# Nanobody mutations against a Staphylococcaceae GNAT family acetyltransferase

The target was a GNAT family acetyltransferase from Staphylococcaceae.

Target sequence: MEIKLVDTFDNSYLDTIYKTYQSVGWLNHNKDNIESILKNSTHNVFAIHNSKVIGIGRALSDGVFNAAIYDVIVRPEYQNLKIGSRIVNDLLEQIGDVSCIHLISTTGKIEFYNKQGFKKLKTAMAIYQSEKLKMAYTE

Starting nanobody, numbered sequentially along the chain: QLQLVESGGGLVQAGGSMRLSCAASGSISIYNMGWHRQAPGKQRELVAAIDGGKTAYDDSVKGRFTISRDNTKNTVYLQMNSLKVEDTAVYYCARGGGGSIGEYDYWGQGTQVTVSS

Folding the sequences together gives this model.
């Protein structure tokens, strides 16, 4: 299976990227806001198979001290092929040498990110604008 | 920890209807939910997804299948109408993990749907 990683967003891929967000049930992501978040990200990764974007990752980095990883997504039919690992490793290489690279994992993926070299934070804080999310994800 | 249990599968004649249920052992209210299927010798494919008030469907099932949820019962449904032989598959319920990382973290064991001609 030939899967290529590219780091450049191209508007010609927007439809297939949209389908990848849909494949994991992220239906509040429409084409307009997907284009916006990818263009505002400092680093992107796209995993391509047969002209389809089947995996995505993005990061926001200041290039000196801090970066954050978002939207590590792999279409369900391509999971268990280590594509998620390849995406994260590519992002880490693109971000390079900063003081801190962080993300907010799901509870089901903590061990995956531990194996990628991430550690749980002792003092992570967030504001969730949704009361439901605040109750689900904060103490 | 979270368990998803599908039910409602079985044998049905083409043109018939069937309703699948997915009971979750915990809350689903803030999570994206989905139904996937896997036919013999094929890759697992998305059938329908629900995220808040939005739904999406694979082109092969649009107009025939409807996903819905009852958050008070922690249950997701798939209403399947006008069933075709090619709808024969194991159907899986899935729940997202709720973070900034996009994957379905939890999967059910699946329920067999067999459509006979």
């Amino acid at each position: 299976m030939e899967i290529k990683l590219v780091d450049t967003f191209d508007n010609s891929y927007l439809d297939t990227i949209y389908k990848t967000y849909q494949s994991v049930g992220w239906l509040n992501h429409n084409k307009d806001n997907i284009e916006s978040i990818l263009k505002n990200s400092t680093h992107n990764v796209f995993a391509i198979h047969n002209s389809k974007v089947i995996g995505i990752g993005r990061a926001l980095s200041d290039g000196v001290f801090n970066a954050a990883i978002y939207d590590v997504i792999v279409r369900p039919e391509y999971q268990n092929l280590k594509i998620g690992s390849r995406i994260v490793n590519d992002l880490l290489e693109q971000i390079g040498d900063v003081s801190c690279i962080h993300l907010i994992s799901t509870t089901g993926k903590i061990e995956f990110y531990n194996k990628q070299g991430f550690k749980k934070l002792k003092t992570a804080m967030a504001i969730y604008q949704s009361e439901k999310l605040k109750m689900a994800y904060t103490e | 920890q979270l368990q998803l249990v599908e039910s409602g599968g079985g044998l049905v004649q083409a043109g018939g209807s069937m309703r699948l249920s997915c009971a979750a052992s915990g809350s689903i209210s803030i999570y994206n939910m989905g139904w996937h299927r896997q036919a013999p010798g094929k890759q697992r494919e998305l059938v329908a997804a629900i995220d808040g008030g939005k739904t999406a469907y694979d082109d092969s099932v649009k107009g025939r299948f409807t996903i819905s949820r009852d958050n008070t019962k922690n249950t997701v449904y798939l209403q399947m109408n006008s069933l075709k032989v090619e709808d024969t598959a194991v159907y899986y319920c899935a729940r997202g993990g709720g973070g900034s990382i996009g994957e379905y973290d939890y999967w059910g064991q699946g329920t067999q749907v067999t459509v006979s001609s």

All structures and effects here were computed predictions, and none was confirmed by experiment.

## 1. G to I at position 102

Computed binding went down when isoleucine replaced G102 in the binder's CDR3. The glycine had hydrogen bonded to target V72, backbone to backbone, and the mutant could not be placed reliably. Such a close approach probably left little room for a branched side chain.

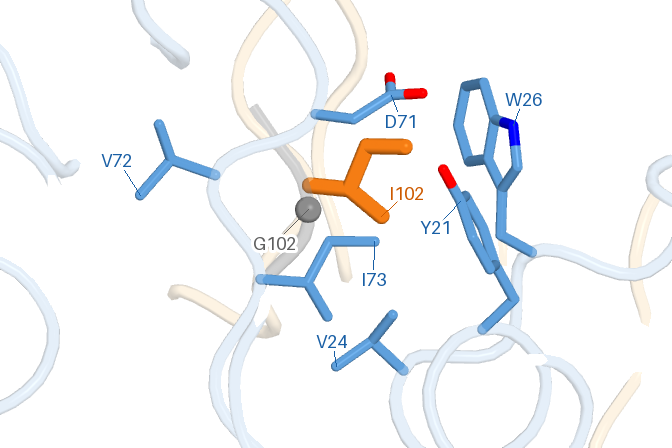
G (gray) to I (orange) at position 102, with target V24, W26, D71 and V72 in blue. Throughout, dashed lines are the polar contacts of just the one model drawn; the text follows the consensus of the predictions, so the two can differ.

## 2. D to T at position 105

Threonine at this CDR3 position had a negative predicted effect. The aspartate had formed a salt bridge with target K109 and hydrogen bonds to target T106 and the G108 backbone. The mutant's binding mode was uncertain, plausibly because a neutral hydroxyl could not replace the charged group.

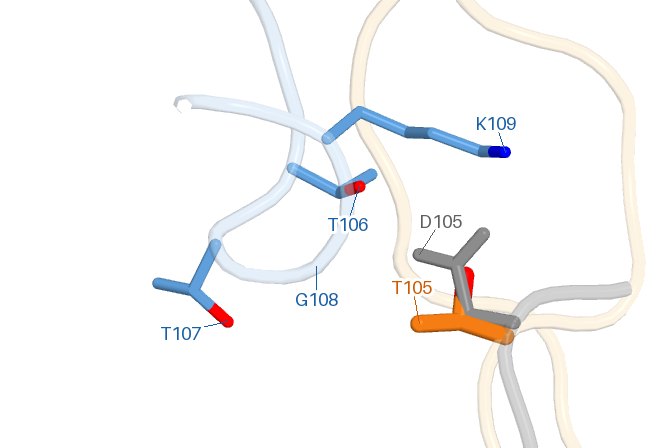
D to T at position 105, beside target T106, G108 and K109.

## 3. N to M at position 32

The methionine mutant was predicted to bind more weakly. In CDR1, N32 had rested against target G25 and hydrogen bonded to the V24 backbone. No dependable complex emerged with methionine, whose side chain cannot donate that bond.

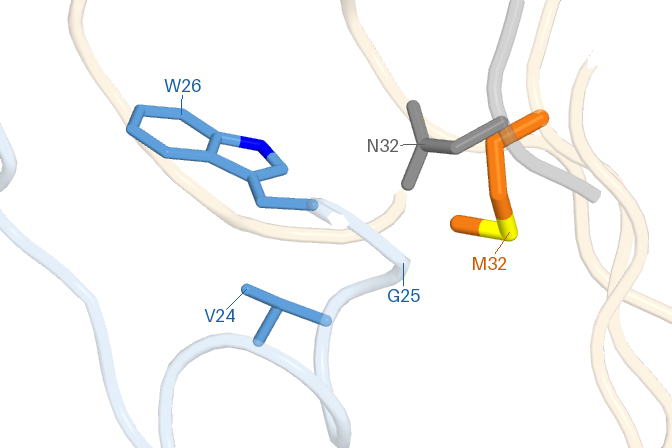
N to M at position 32, near target V24, G25 and W26.

## 4. I to Y at position 101

Tyrosine here in CDR3 left computed binding about the same, and the parent was retained. The ring kept isoleucine's contacts with target V72 and Y113 and also reached K109 and F112. Binder E103 gained a hydrogen bond to target Q79, but losses elsewhere, including binder S100 against target Y70, may have offset the gains.

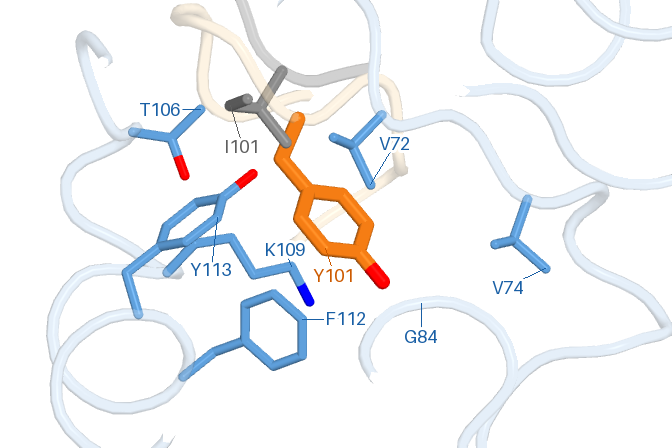
I to Y at position 101, among target V72, K109, F112 and Y113.

## 5. N to H at position 32

Histidine was inferior to the parent's asparagine by the score, and the nanobody's placement became uncertain. Unlike methionine, histidine can donate a hydrogen bond, so bonding to the target V24 backbone probably also depended on asparagine's size and geometry.

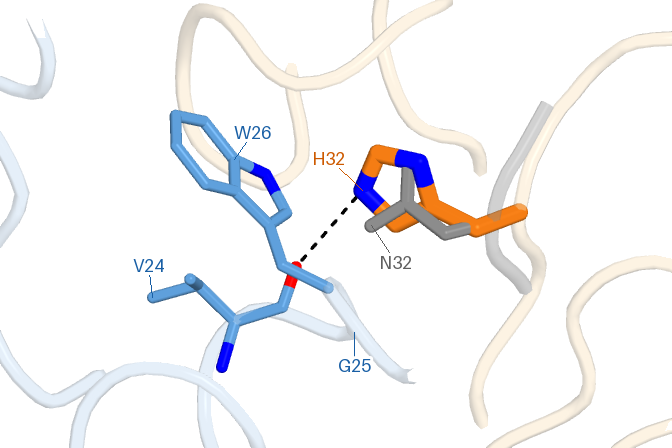
N to H at position 32, near target V24, G25 and W26.

## 6. G to P at position 97

With proline at this CDR3 position, the mutant was expected to be a weaker binder. The glycine backbone had hydrogen bonded to target Y137, whereas proline gave no trustworthy arrangement. Its ring removes the backbone NH and restricts rotation, either of which could have disturbed the loop.

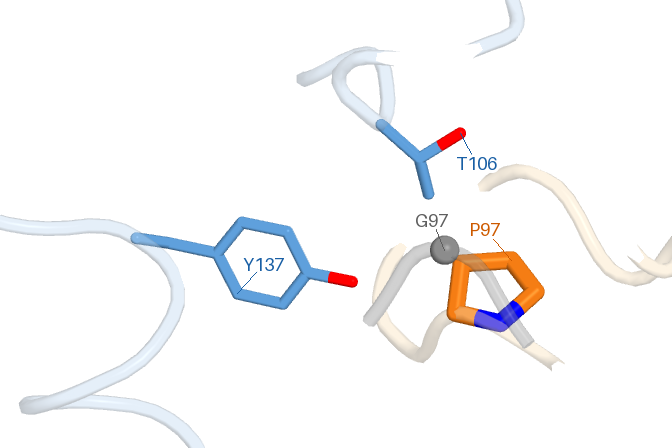
G to P at position 97, with target T106 and Y137.

## 7. D to L at position 105

Computed binding fell with leucine in place of D105, and the complex was poorly defined. Leucine can supply neither the salt bridge to target K109 nor side-chain hydrogen bonds. Together with the threonine result, this suggested that the carboxylate mattered in this parent.

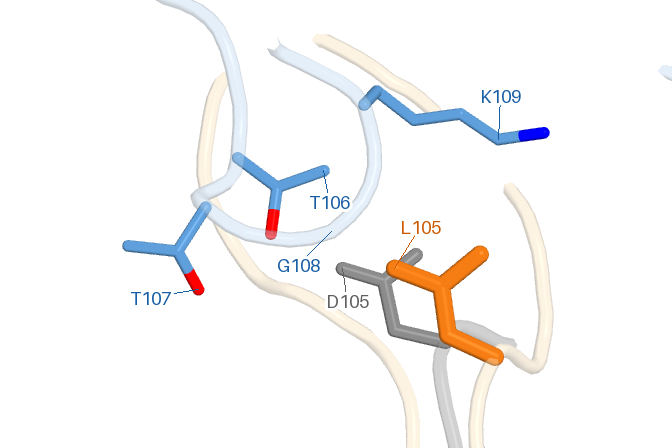
D to L at position 105, beside target T106, G108 and K109.

## 8. A to I at position 56

The predicted effect of isoleucine at this CDR2 position was negative. Alanine had nestled against target L27, alongside binder A49, D51 and K54. A larger residue may have crowded that cluster, although the mutant's structure was too uncertain to show it.

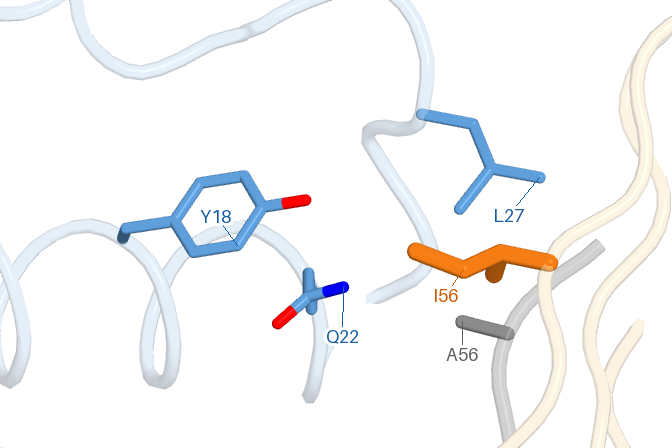
A to I at position 56, with target Y18, Q22 and L27.

## 9. Y to W at position 104

The mutant with tryptophan here in CDR3 was predicted to bind more tightly and became the parent. Tyrosine had touched target V24 and P76 and hydrogen bonded to the G25 backbone. Tryptophan bonded to the target S23 backbone instead and spread across S23, V24, G25 and P76, so its broader ring probably covered this patch better. In the binder's framework, L46 met target S23 while W107 lost target P76.

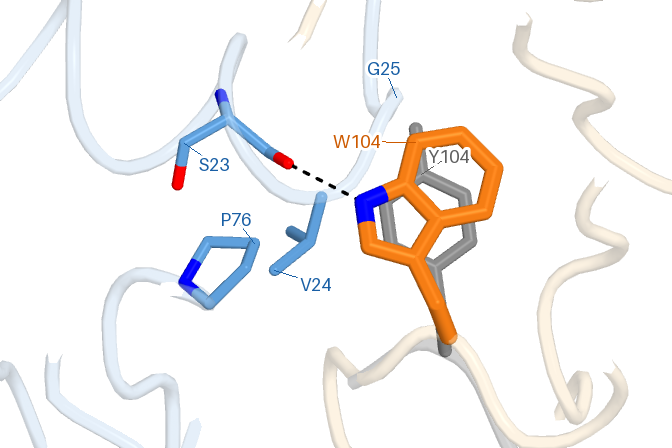
Y to W at position 104, with target S23, V24, G25 and P76.

## 10. S to Y at position 100

Tyrosine in place of CDR3 residue S100 was about level by the score and was not kept. It preserved the contact with target Y70 and the backbone pairing with D71, but exchanged hydrogen bonding to target I104 for packing against it. The binder's G99 backbone also bonded to target Y137. Gains and losses apparently balanced.

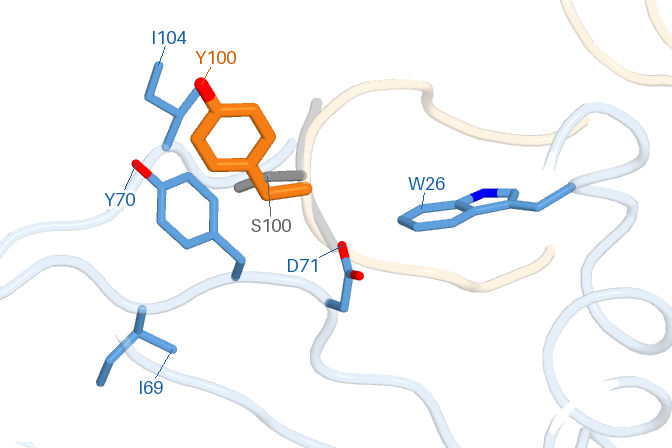
S to Y at position 100, near target Y70, D71 and I104.

## 11. I to P at position 30

Computed binding went up with proline at this CDR1 position, and the mutation was carried forward. Isoleucine had touched target K132, L133, A136 and Y137, of which proline kept only K132 and A136. Elsewhere, binder E103 gained a hydrogen bond to target Q79. The smaller footprint did not readily explain the improvement.

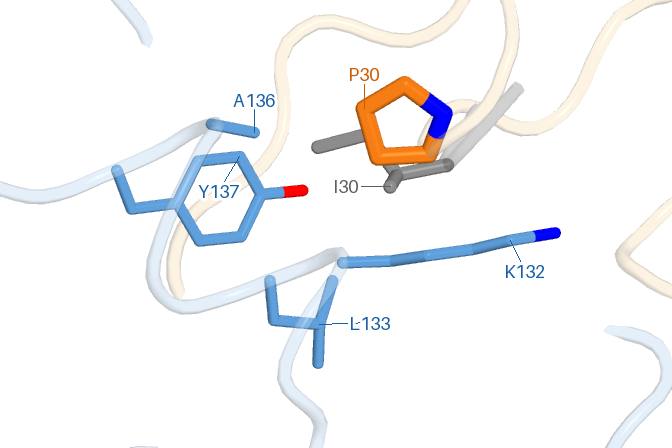
I to P at position 30, beside target K132, L133, A136 and Y137.

## 12. G to Q at position 97

Glutamine had a roughly neutral predicted effect, so glycine stayed. In this parent, G97 only grazed target T106 and T107. Glutamine lay against target T106 and Y137 and bonded through its backbone to W26, but binder D105 lost its hold on T106. Since a side chain was tolerated here, proline's earlier penalty probably came from its backbone constraints.

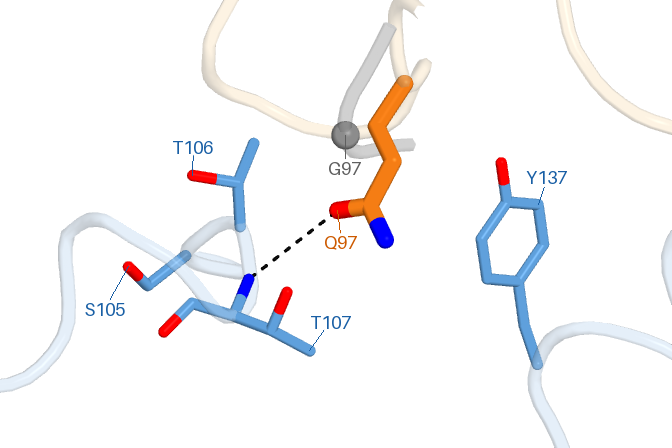
G to Q at position 97, with target T106, T107 and Y137.

## 13. G to V at position 99

Valine at this CDR3 position was superior by the score and joined the parent. Glycine had made only glancing contact, whereas valine settled against target Y128 and Y137. Covering those aromatic rings with a hydrophobic group was a likely source of the gain. Other contacts shifted too, including a new salt bridge between binder D51 and target K132.

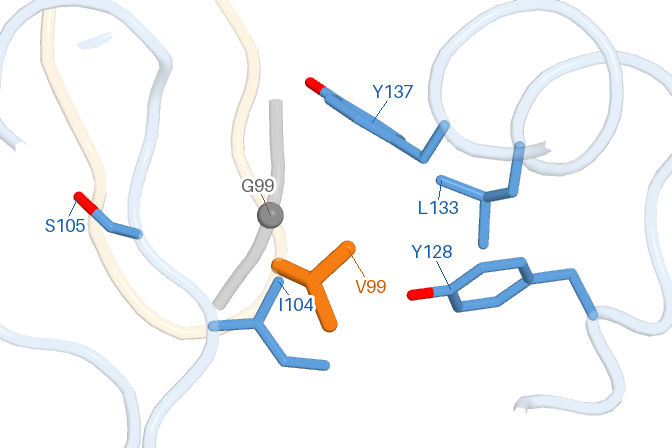
G to V at position 99, among target I104, Y128 and Y137.

## 14. V to I at position 99

Going on to isoleucine had a positive predicted effect and gave the next parent. It retained the contacts with target Y128 and Y137 and extended to target I104. With no contacts changing elsewhere, the extra carbon probably filled spare room in a hydrophobic pocket.

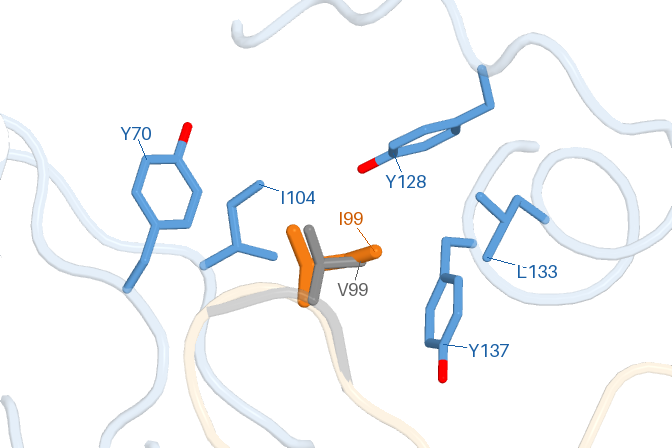
V to I at position 99, among target I104, Y128 and Y137.

## 15. G to T at position 98

Computed binding dropped sharply with threonine here in CDR3, and the mutant was discarded. Glycine had bonded through its backbone to target Y137, and threonine still hydrogen bonded to that residue. However, binder D51 lost its salt bridge to target K132, and binder P30 and S100 lost contact with target M135 and I69, respectively. New contacts around target T106 to G108 suggested that the side chain had pushed the loop into a less favorable position.

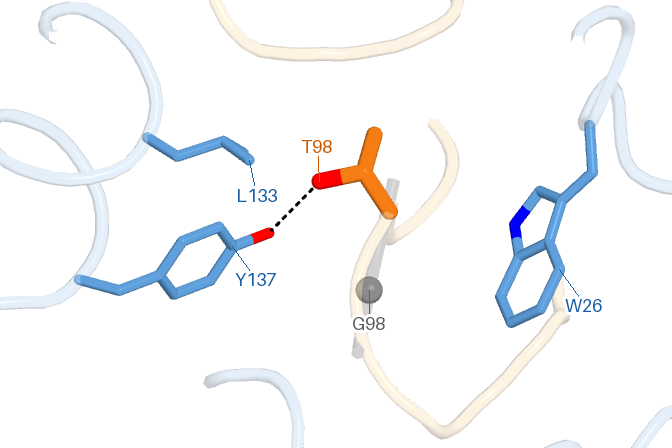
G to T at position 98, near target W26, L133 and Y137.

## 16. W to Y at position 104

Restoring tyrosine was expected to give a weaker binder, so tryptophan remained. The hydrogen bond moved from the target S23 backbone back to G25, packing shrank to V24 and P76, and binder L46 lost target S23. This reversal supported the inference that the broader ring suited the patch.

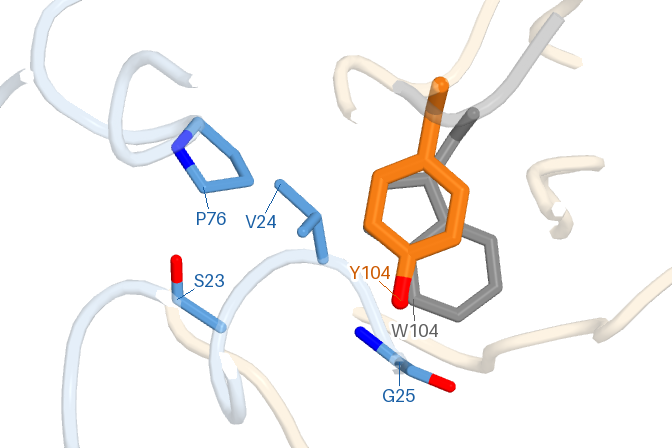
W to Y at position 104, with target S23, V24, G25 and P76.

## 17. Y to I at position 31

The mutant with isoleucine at this CDR1 position was predicted to bind far more weakly and was set aside. Y31 had leaned on target A136 and hydrogen bonded to its backbone, while isoleucine merely brushed target Y137. Binder P30, N32 and D51 also lost interactions with target M135, G25 and K132, respectively, so the tyrosine may have helped seat both CDR1 and CDR2.

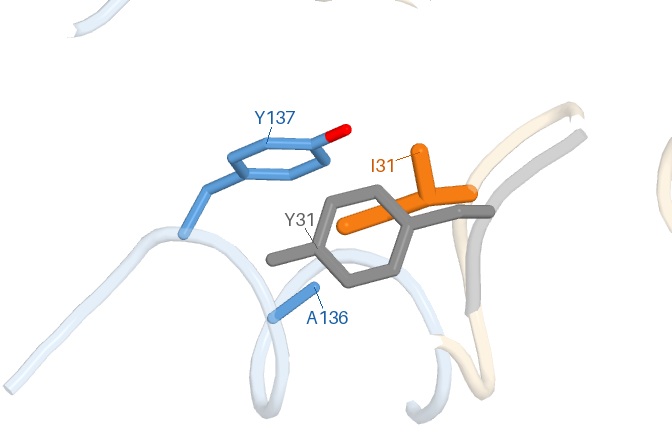
Y to I at position 31, beside target A136 and Y137.

## 18. P to Y at position 30

Tyrosine left computed binding essentially unchanged, and the parent kept proline. Both residues touched target K132, M135 and A136. Their equivalence suggested that the earlier gain here owed more to removing isoleucine than to proline's rigidity.

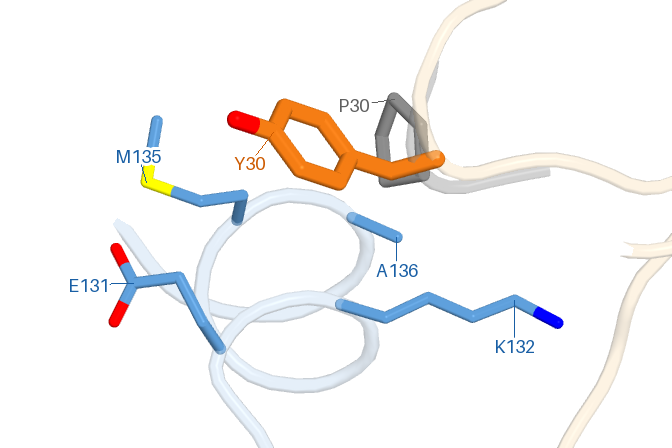
P to Y at position 30, beside target K132, M135 and A136.

## The final design and what the target wants

Best design: QLQLVESGGGLVQAGGSMRLSCAASGSISPYNMGWHRQAPGKQRELVAAIDGGKTAYDDSVKGRFTISRDNTKNTVYLQMNSLKVEDTAVYYCARGGGISIGEWDYWGQGTQVTVSS

It carried I to P at position 30, G to I at position 99 and Y to W at position 104. It was far superior to the start by the score, with moderate confidence in the predicted interface.

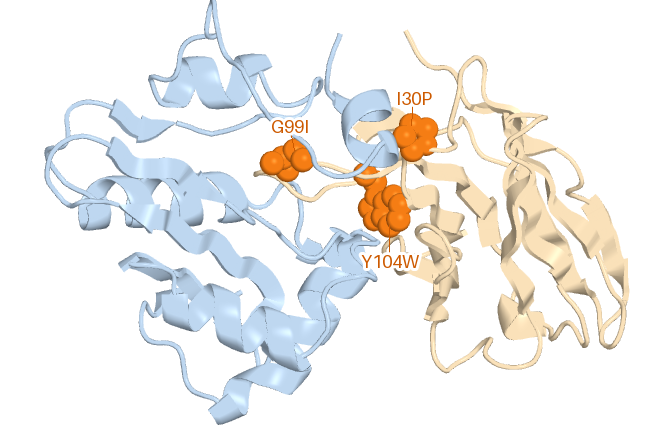
The final complex, with the target pale blue, the binder pale orange and the side chains that differ from the start as orange spheres.

The predictions favored a binder whose CDR3 paired its backbone with target D71 and V72 through S100 and G102, with hydrophobic anchors on either side. Isoleucine was the best residue tried at binder position 99, against target I104, Y128 and Y137. Tryptophan was preferred at binder position 104, against target S23 to G25 and P76.

They also favored keeping the binder's aromatic Y31 at target A136, its compact amide N32 at the target V24 backbone, and its small A56 beside target L27. Aspartate was preferred at binder position 105 in the starting design, although in the final complex binder E103 alone held the salt bridge to target K109.

Binder positions 30, 100 and 101 accepted tyrosine without predicted benefit. The mutations to avoid were branched residues at 56, 98 or 102, proline at 97, and the tested replacements at 31, 32 and 105, with the largest predicted losses from threonine at 98 and isoleucine at 31.